Client: The target is PqqD, the pyrroloquinoline quinone biosynthesis peptide chaperone from Tistrella.

Target sequence: MNGGELPDPSARPRLARGVRLRQDPVRNRIILLAPESVIEANPSALAVLKACTGEVTIAAMAADLAARFGADRALVEADIRRLIADLVRRRLVVLA

Starting minibinder: QETPLEIVKKMSPEERAAVKREARRQFAIYLRRAAAGELEGDYRASGEAFRLFQYHDAINELEA

Computed backbone of the complex, before any changes:
């Protein structure tokens, strides 16, 4: 029972133009660089953002992350869909 | 400076299992927070979780 605001699991998210990830190994942190902001993304958001290459569906990234971390695939997919919707609203991610 | 792989090679099997369990727990917590709109992490706790994920990935690589 998904609303029309959540992206379909077949969508292939990618970082928006001018948005990129940068690892700061000195601080052991990853930051999201955007044209108007710098965001210290939480570590799970970052794992999802690393998969936002335009080449991977939401379903596939959920399957991969759930398997890697031993988590429930359906719960991971639902959370990823909500996260991607928020990232699109923030203009950090676009659906290809 | 030691790489995550060099660090996890020194761990006992019990230590590696503990890292993997904690990484799984932290992954779920932060993913749920991100899904709720909390994109930014707690300054210190997020850094610790990031290191745990690095160790977790290195352990998986080592044991593959």
């Amino acid at each position: 029972m998904n609303g029309g605001e959540l992206p379909d699991p077949s969508a292939r998210p990618r970082l928006a133009r001018g948005v990129r990830l940068r690892q700061d190994p000195v601080r052991n942190r990853i930051i999201l660089l955007a044209p108007e902001s710098v965001i210290e993304a939480n570590p799970s958001a970052l794992a999802v953002l690393k998969a936002c290459t335009g080449e991977v569906t939401i379903a596939a990234m959920a399957a991969d992350l759930a398997a890697r971390f031993g988590a429930d695939r359906a719960l991971v997919e639902a959370d990823i869909r909500r996260l991607i919707a928020d990232l699109v609203r923030r203009r950090l991610v676009v659906l290809a | 400076q030691e790489t995550p792989l060099e660090i996890v090679k020194k761990m006992s099997p019990e230590e590696r299992a503990a890292v993997k369990r904690e990484a799984r727990r932290q992954f779920a917590i932060y993913l749920r927070r991100a899904a709720a709109g909390e994109l930014e992490g707690d300054y210190r706790a997020s850094g610790e979780a990031f290191r745990l994920f690095q160790y977790h990935d290195a352990i998986n690589e080592l044991e593959a």

Consultant: All the structures and binding effects discussed here are predictions, and none is a measurement.

Client: The first trial pairs R32K, in the binder's second helix, with S46N, in its third. What happens?

Consultant: Computed binding goes up, making this design the incumbent. Binder S46 only grazes target P43, whereas asparagine rests against both N42 and P43. Meanwhile, the lysine gives up arginine's salt bridge to target D79. The asparagine's extra reach may explain the gain, but this trial cannot separate the mutations.

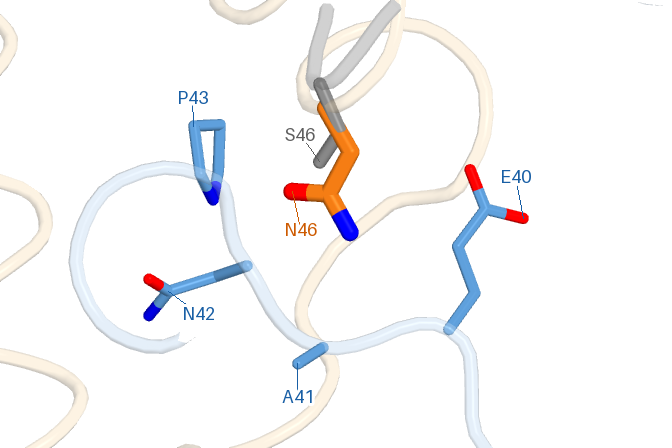
S46N beside target E40, A41, N42 and P43, with the old side chain gray, the new one orange and target residues blue. These views use one predicted model apiece and draw its polar contacts as dashes; the text follows the consensus of the predictions, so the two can differ.

Client: What about F27W, in the second helix?

Consultant: Computed binding holds about steady, so F27 stays. Both rings meet target S44, L65 and F69. Tryptophan adds contact with target V76 and another hydrogen bond to S44, but binder L31 loses target I80, among other losses. These effects may cancel.

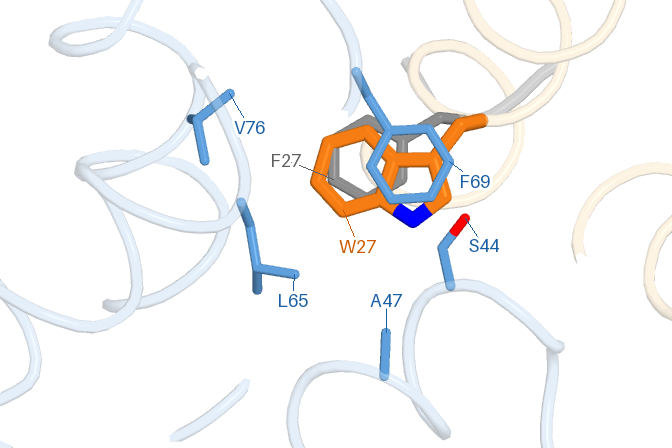
F27W among target S44, A47, L65, F69 and V76.

Client: And R33Q, further along that helix?

Consultant: The calculation has no real preference, and the incumbent stands. Either side chain merely brushes target N42, which suggests that the charge here matters little.

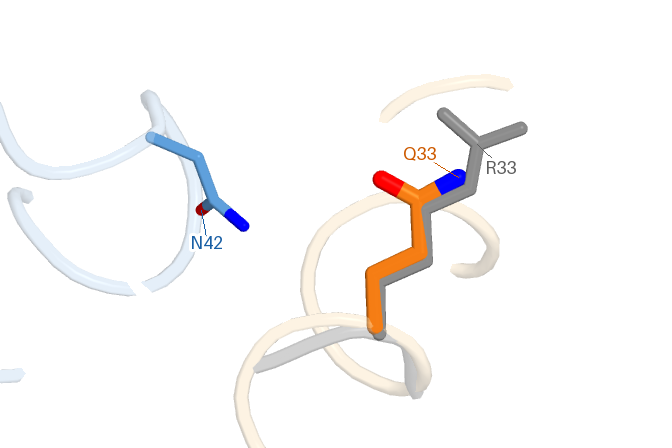
R33Q near target N42.

Client: How do A34Y, in the second helix, and Y43Q, in the third, fare together?

Consultant: The pair is strongly disfavored by the calculation and is dropped. Binder A34 touches target L83, and tyrosine extends to N42 and A45 as well, but backbone hydrogen bonds from binder F27 and Y30 disappear. At binder position 43, glutamine loses tyrosine's hydrogen bonds to target R27 and R29. Crowding at 34 is plausible, though either mutation could be responsible.

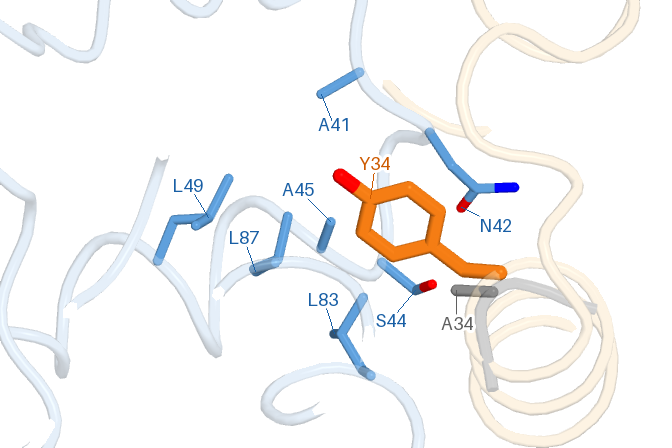
A34Y with target residues including N42, A45 and L83.

Client: What does A28L do in the second helix?

Consultant: It is predicted to boost binding and joins the incumbent. Alanine has no lasting target contact, while leucine reaches A71 in a target loop. Binder R24 also shifts from target G70 to A71, and binder F27 picks up target V76. The larger nonpolar side chain probably extends the hydrophobic patch.

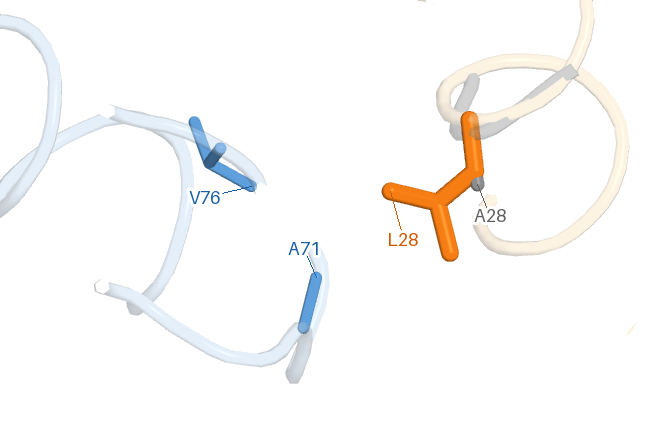
A28L beside target A71 and V76.

Client: Suppose K32R restores the original arginine?

Consultant: The result is about level by the score, so K32 remains. The salt bridge to target D79 returns, while binder N60 loses a hydrogen bond to the backbone of target R68. An exposed charge pair often earns little because water competes for both partners. This also hints that S46N drives the earlier gain, although the background now differs.

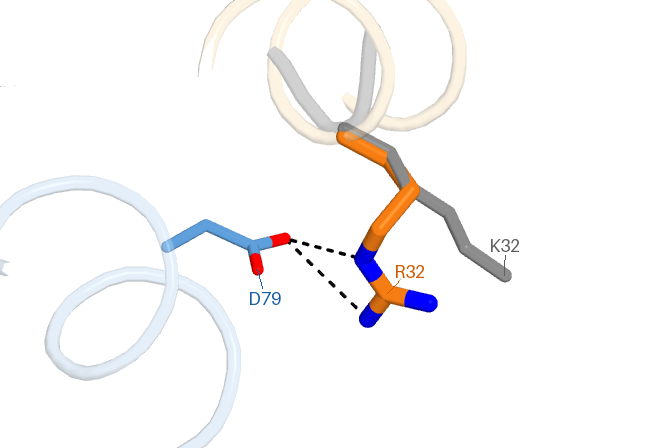
K32R next to target D79.

Client: Next is F27V with G37D, in the loop after the second helix. How does that compare?

Consultant: Computed binding goes down, and neither is kept. Valine still touches target F69 but loses the ring's packing against S44, L65 and V76. Aspartate replaces glycine's backbone hydrogen bond to target R90 with a salt bridge, yet sits near the negative charge of target D86. Both lost packing and repulsion could contribute.

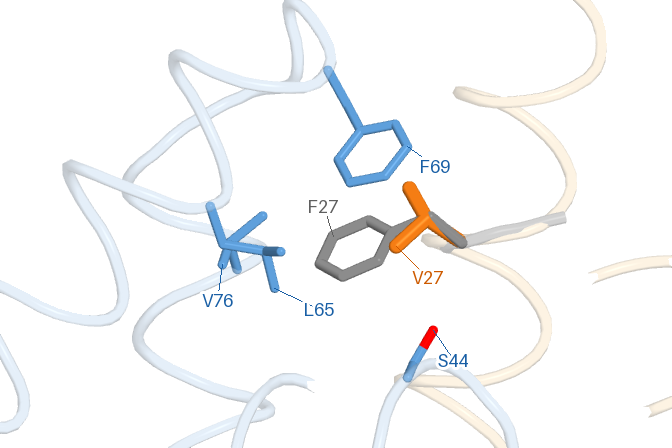
F27V among target S44, L65, F69 and V76.

Client: What comes of R24A, in the second helix?

Consultant: It is inferior by the score, so R24 stays. Arginine lies against target F69 and A71, while alanine reaches only F69. The arginine has no salt bridge here, so its value probably lies in the packing surface of its long side chain.

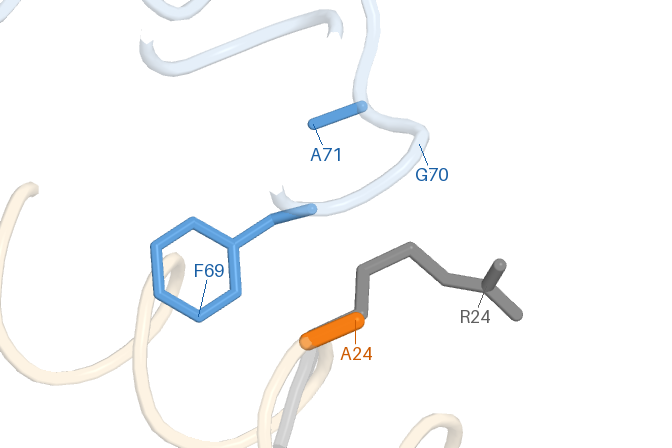
R24A by target F69, G70 and A71.

Client: And L31F, on the same helix?

Consultant: This is predicted to diminish binding sharply, and leucine is retained. Binder L31 nestles among target S44, V76, D79 and I80. Phenylalanine keeps those partners and adds V48, but binder R24 loses target A71 and binder F27 loses target V76. The rigid ring may be too bulky for the site, displacing its neighbors even as it gains contact itself.

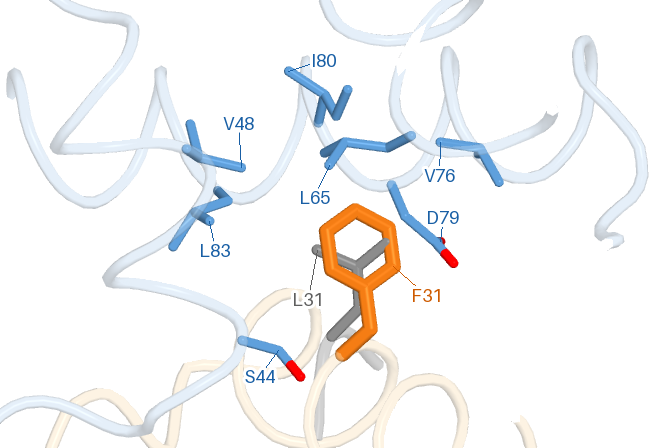
L31F with target residues including S44, V48, V76, D79 and I80.

Client: How does F27L fare?

Consultant: The calculation disfavors it, so the incumbent is unchanged. Leucine holds on to target L65 and F69 and keeps the backbone hydrogen bond to S44, but no longer fits snugly against S44 or V76. Being hydrophobic seems insufficient here, and the breadth of the phenyl ring probably matters.

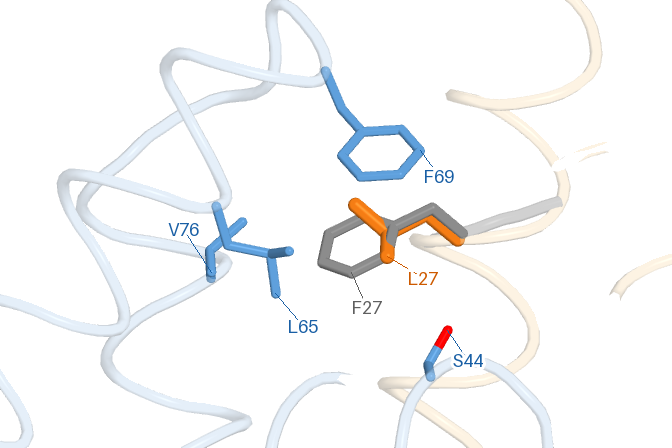
F27L amid target S44, L65, F69 and V76.

Client: What about Y30W, in the second helix, together with N46P, in the third?

Consultant: Computed binding goes down, and the pair is set aside. Tryptophan reproduces tyrosine's contacts with target N42 and P43, whereas proline loses asparagine's contact with P43. Proline also lacks a backbone NH and can disturb a helix. That makes it a reasonable suspect, but neither mutation is tested alone.

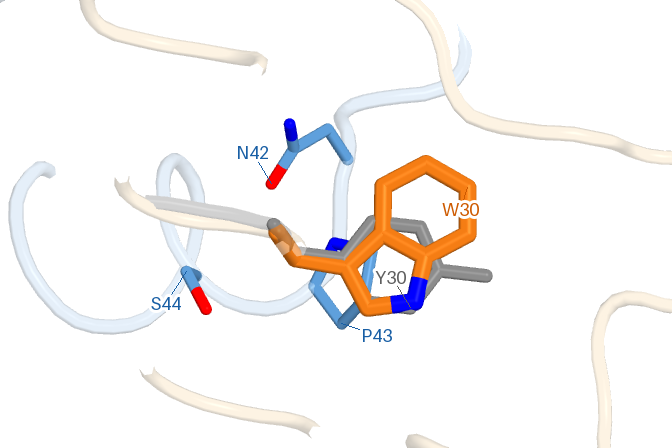
Y30W alongside target N42, P43 and S44.

Client: What is the effect of H56L, in the third helix?

Consultant: It is favored by the calculation and is carried forward. Histidine lies against target R68 and F69 and hydrogen bonds to the R68 backbone. Leucine gives up that bond while keeping both neighbors. A nonpolar side chain may better suit the ring of F69 and the hydrocarbon stretch of R68, and it is less costly to remove from water.

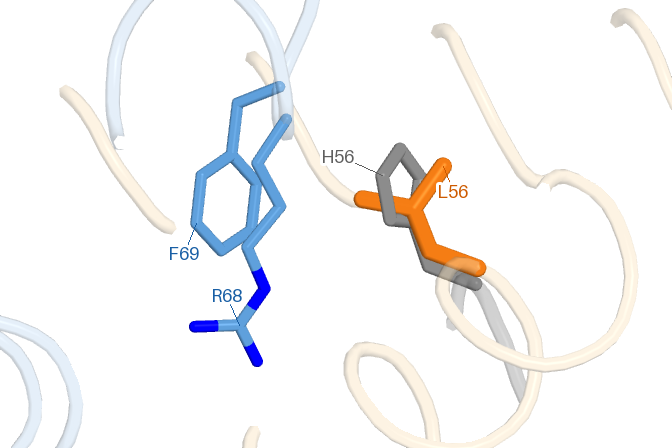
H56L beside target R68 and F69.

Client: And A23W with A34M, both in the second helix?

Consultant: That design is far inferior by the score, and both alanines stay. Tryptophan presses on target F69, which alanine only skims, and methionine adds target N42, S44 and A45 to the L83 contact. However, binder R24 loses target A71, binder F27 loses target V76, and binder Y30 loses its backbone hydrogen bond to target N42. That bond also vanishes in the A34Y trial, suggesting limited room at 34, though both trials include another mutation.

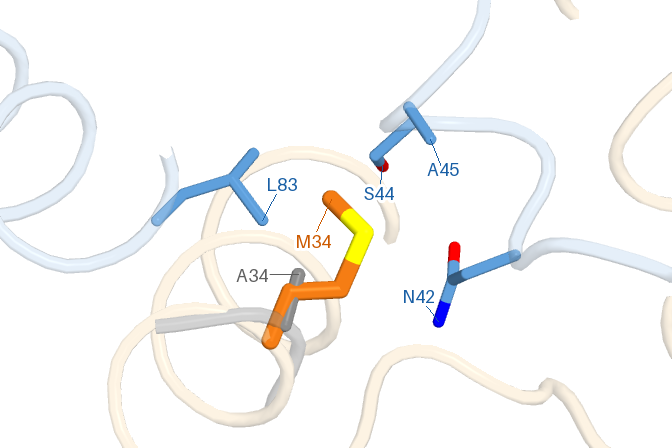
A34M among target N42, S44, A45 and L83.

Client: What does Q1G do, at the binder's N-terminus?

Consultant: Computed binding is essentially unchanged, and Q1 remains. Neither residue makes a persistent contact with the target, so there is little to gain or lose directly.

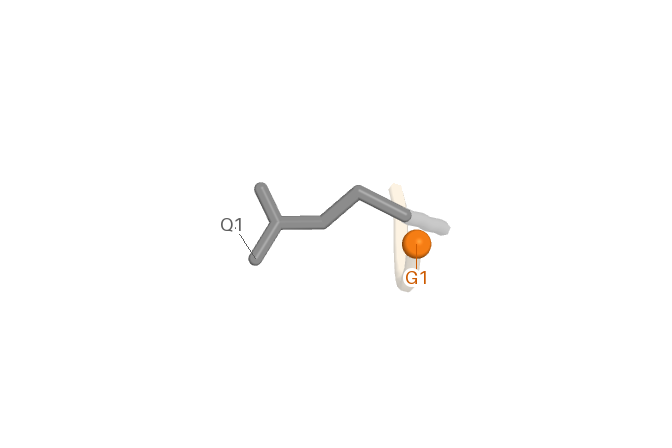
Q1G, with no target residue close enough to be drawn.

Client: How does F27W fare on the present incumbent?

Consultant: Computed binding goes down steeply, so phenylalanine stays. Tryptophan again adds a hydrogen bond to target S44, but F27 already reaches target V76. Binder R24 trades target A71 for G70, binder L31 loses target I80, and binder E38 loses its backbone hydrogen bond to target N42. Since the earlier, neutral F27W trial, the binder has acquired A28L and H56L. Those leucines may leave less room for a larger ring, though the contacts do not fully explain the size of the drop.

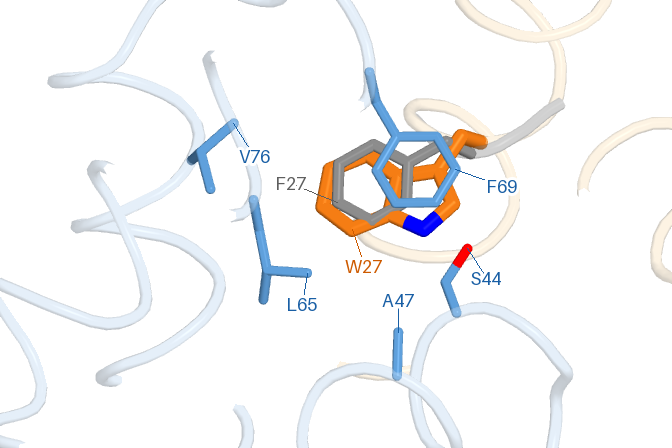
F27W with target S44, A47, L65, F69 and V76.

Client: And Y43R, in the third helix?

Consultant: It is roughly a tie by the score, and Y43 is kept. Tyrosine leans on target R29. Arginine instead forms a salt bridge with target E40, while bringing its positive charge near target R27 and R29. Attraction and repulsion may offset each other.

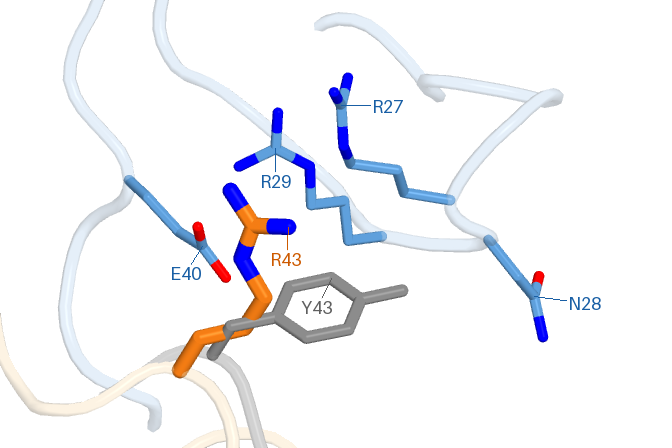
Y43R near target R27, N28, R29 and E40.

Client: Which design is best overall?

Consultant: The incumbent carrying A28L, R32K, S46N and H56L. It is far superior to the starting design by the score, and its interface is predicted with confidence.

Final sequence: QETPLEIVKKMSPEERAAVKREARRQFLIYLKRAAAGELEGDYRANGEAFRLFQYLDAINELEA

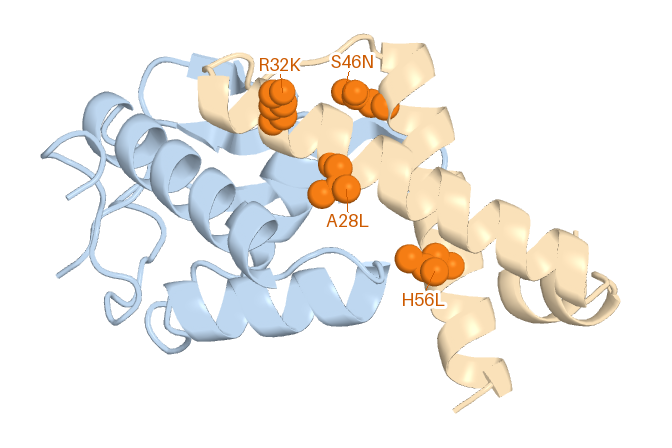
The final complex, with the target pale blue, the binder pale orange and the side chains that differ from the start as orange spheres.

Client: So what does this target want from a binder?

Consultant: The predictions favor closely fitted hydrophobic side chains on the second helix. Phenylalanine at binder position 27 spans target S44, L65, F69 and V76, and leucine at 31 fits among target S44, V76, D79 and I80. Leucine at 28 and a long side chain such as arginine at 24 cover target A71. On the third helix, the calculation prefers leucine at 56, against target R68 and F69, and probably asparagine at 46, against target P43.

The modelled interface also rests on binder Y30, E38 and L39, which make backbone hydrogen bonds with target N42, on binder F53 against target P43 and F69, and on a salt bridge from binder D57 to target R68. No trial isolates their contributions.

The predictions argue against shrinking binder F27, enlarging it once the new leucines are present, putting phenylalanine at 31 or trimming R24 to alanine. More tentatively, since the evidence comes from paired mutations, they favor keeping 34 small and avoiding proline at 46 and aspartate at 37. Added salt bridges at 32 and 43 bring no clear computed benefit. The calculation mainly favors nonpolar packing that leaves the central contacts of binder F27 and L31 intact.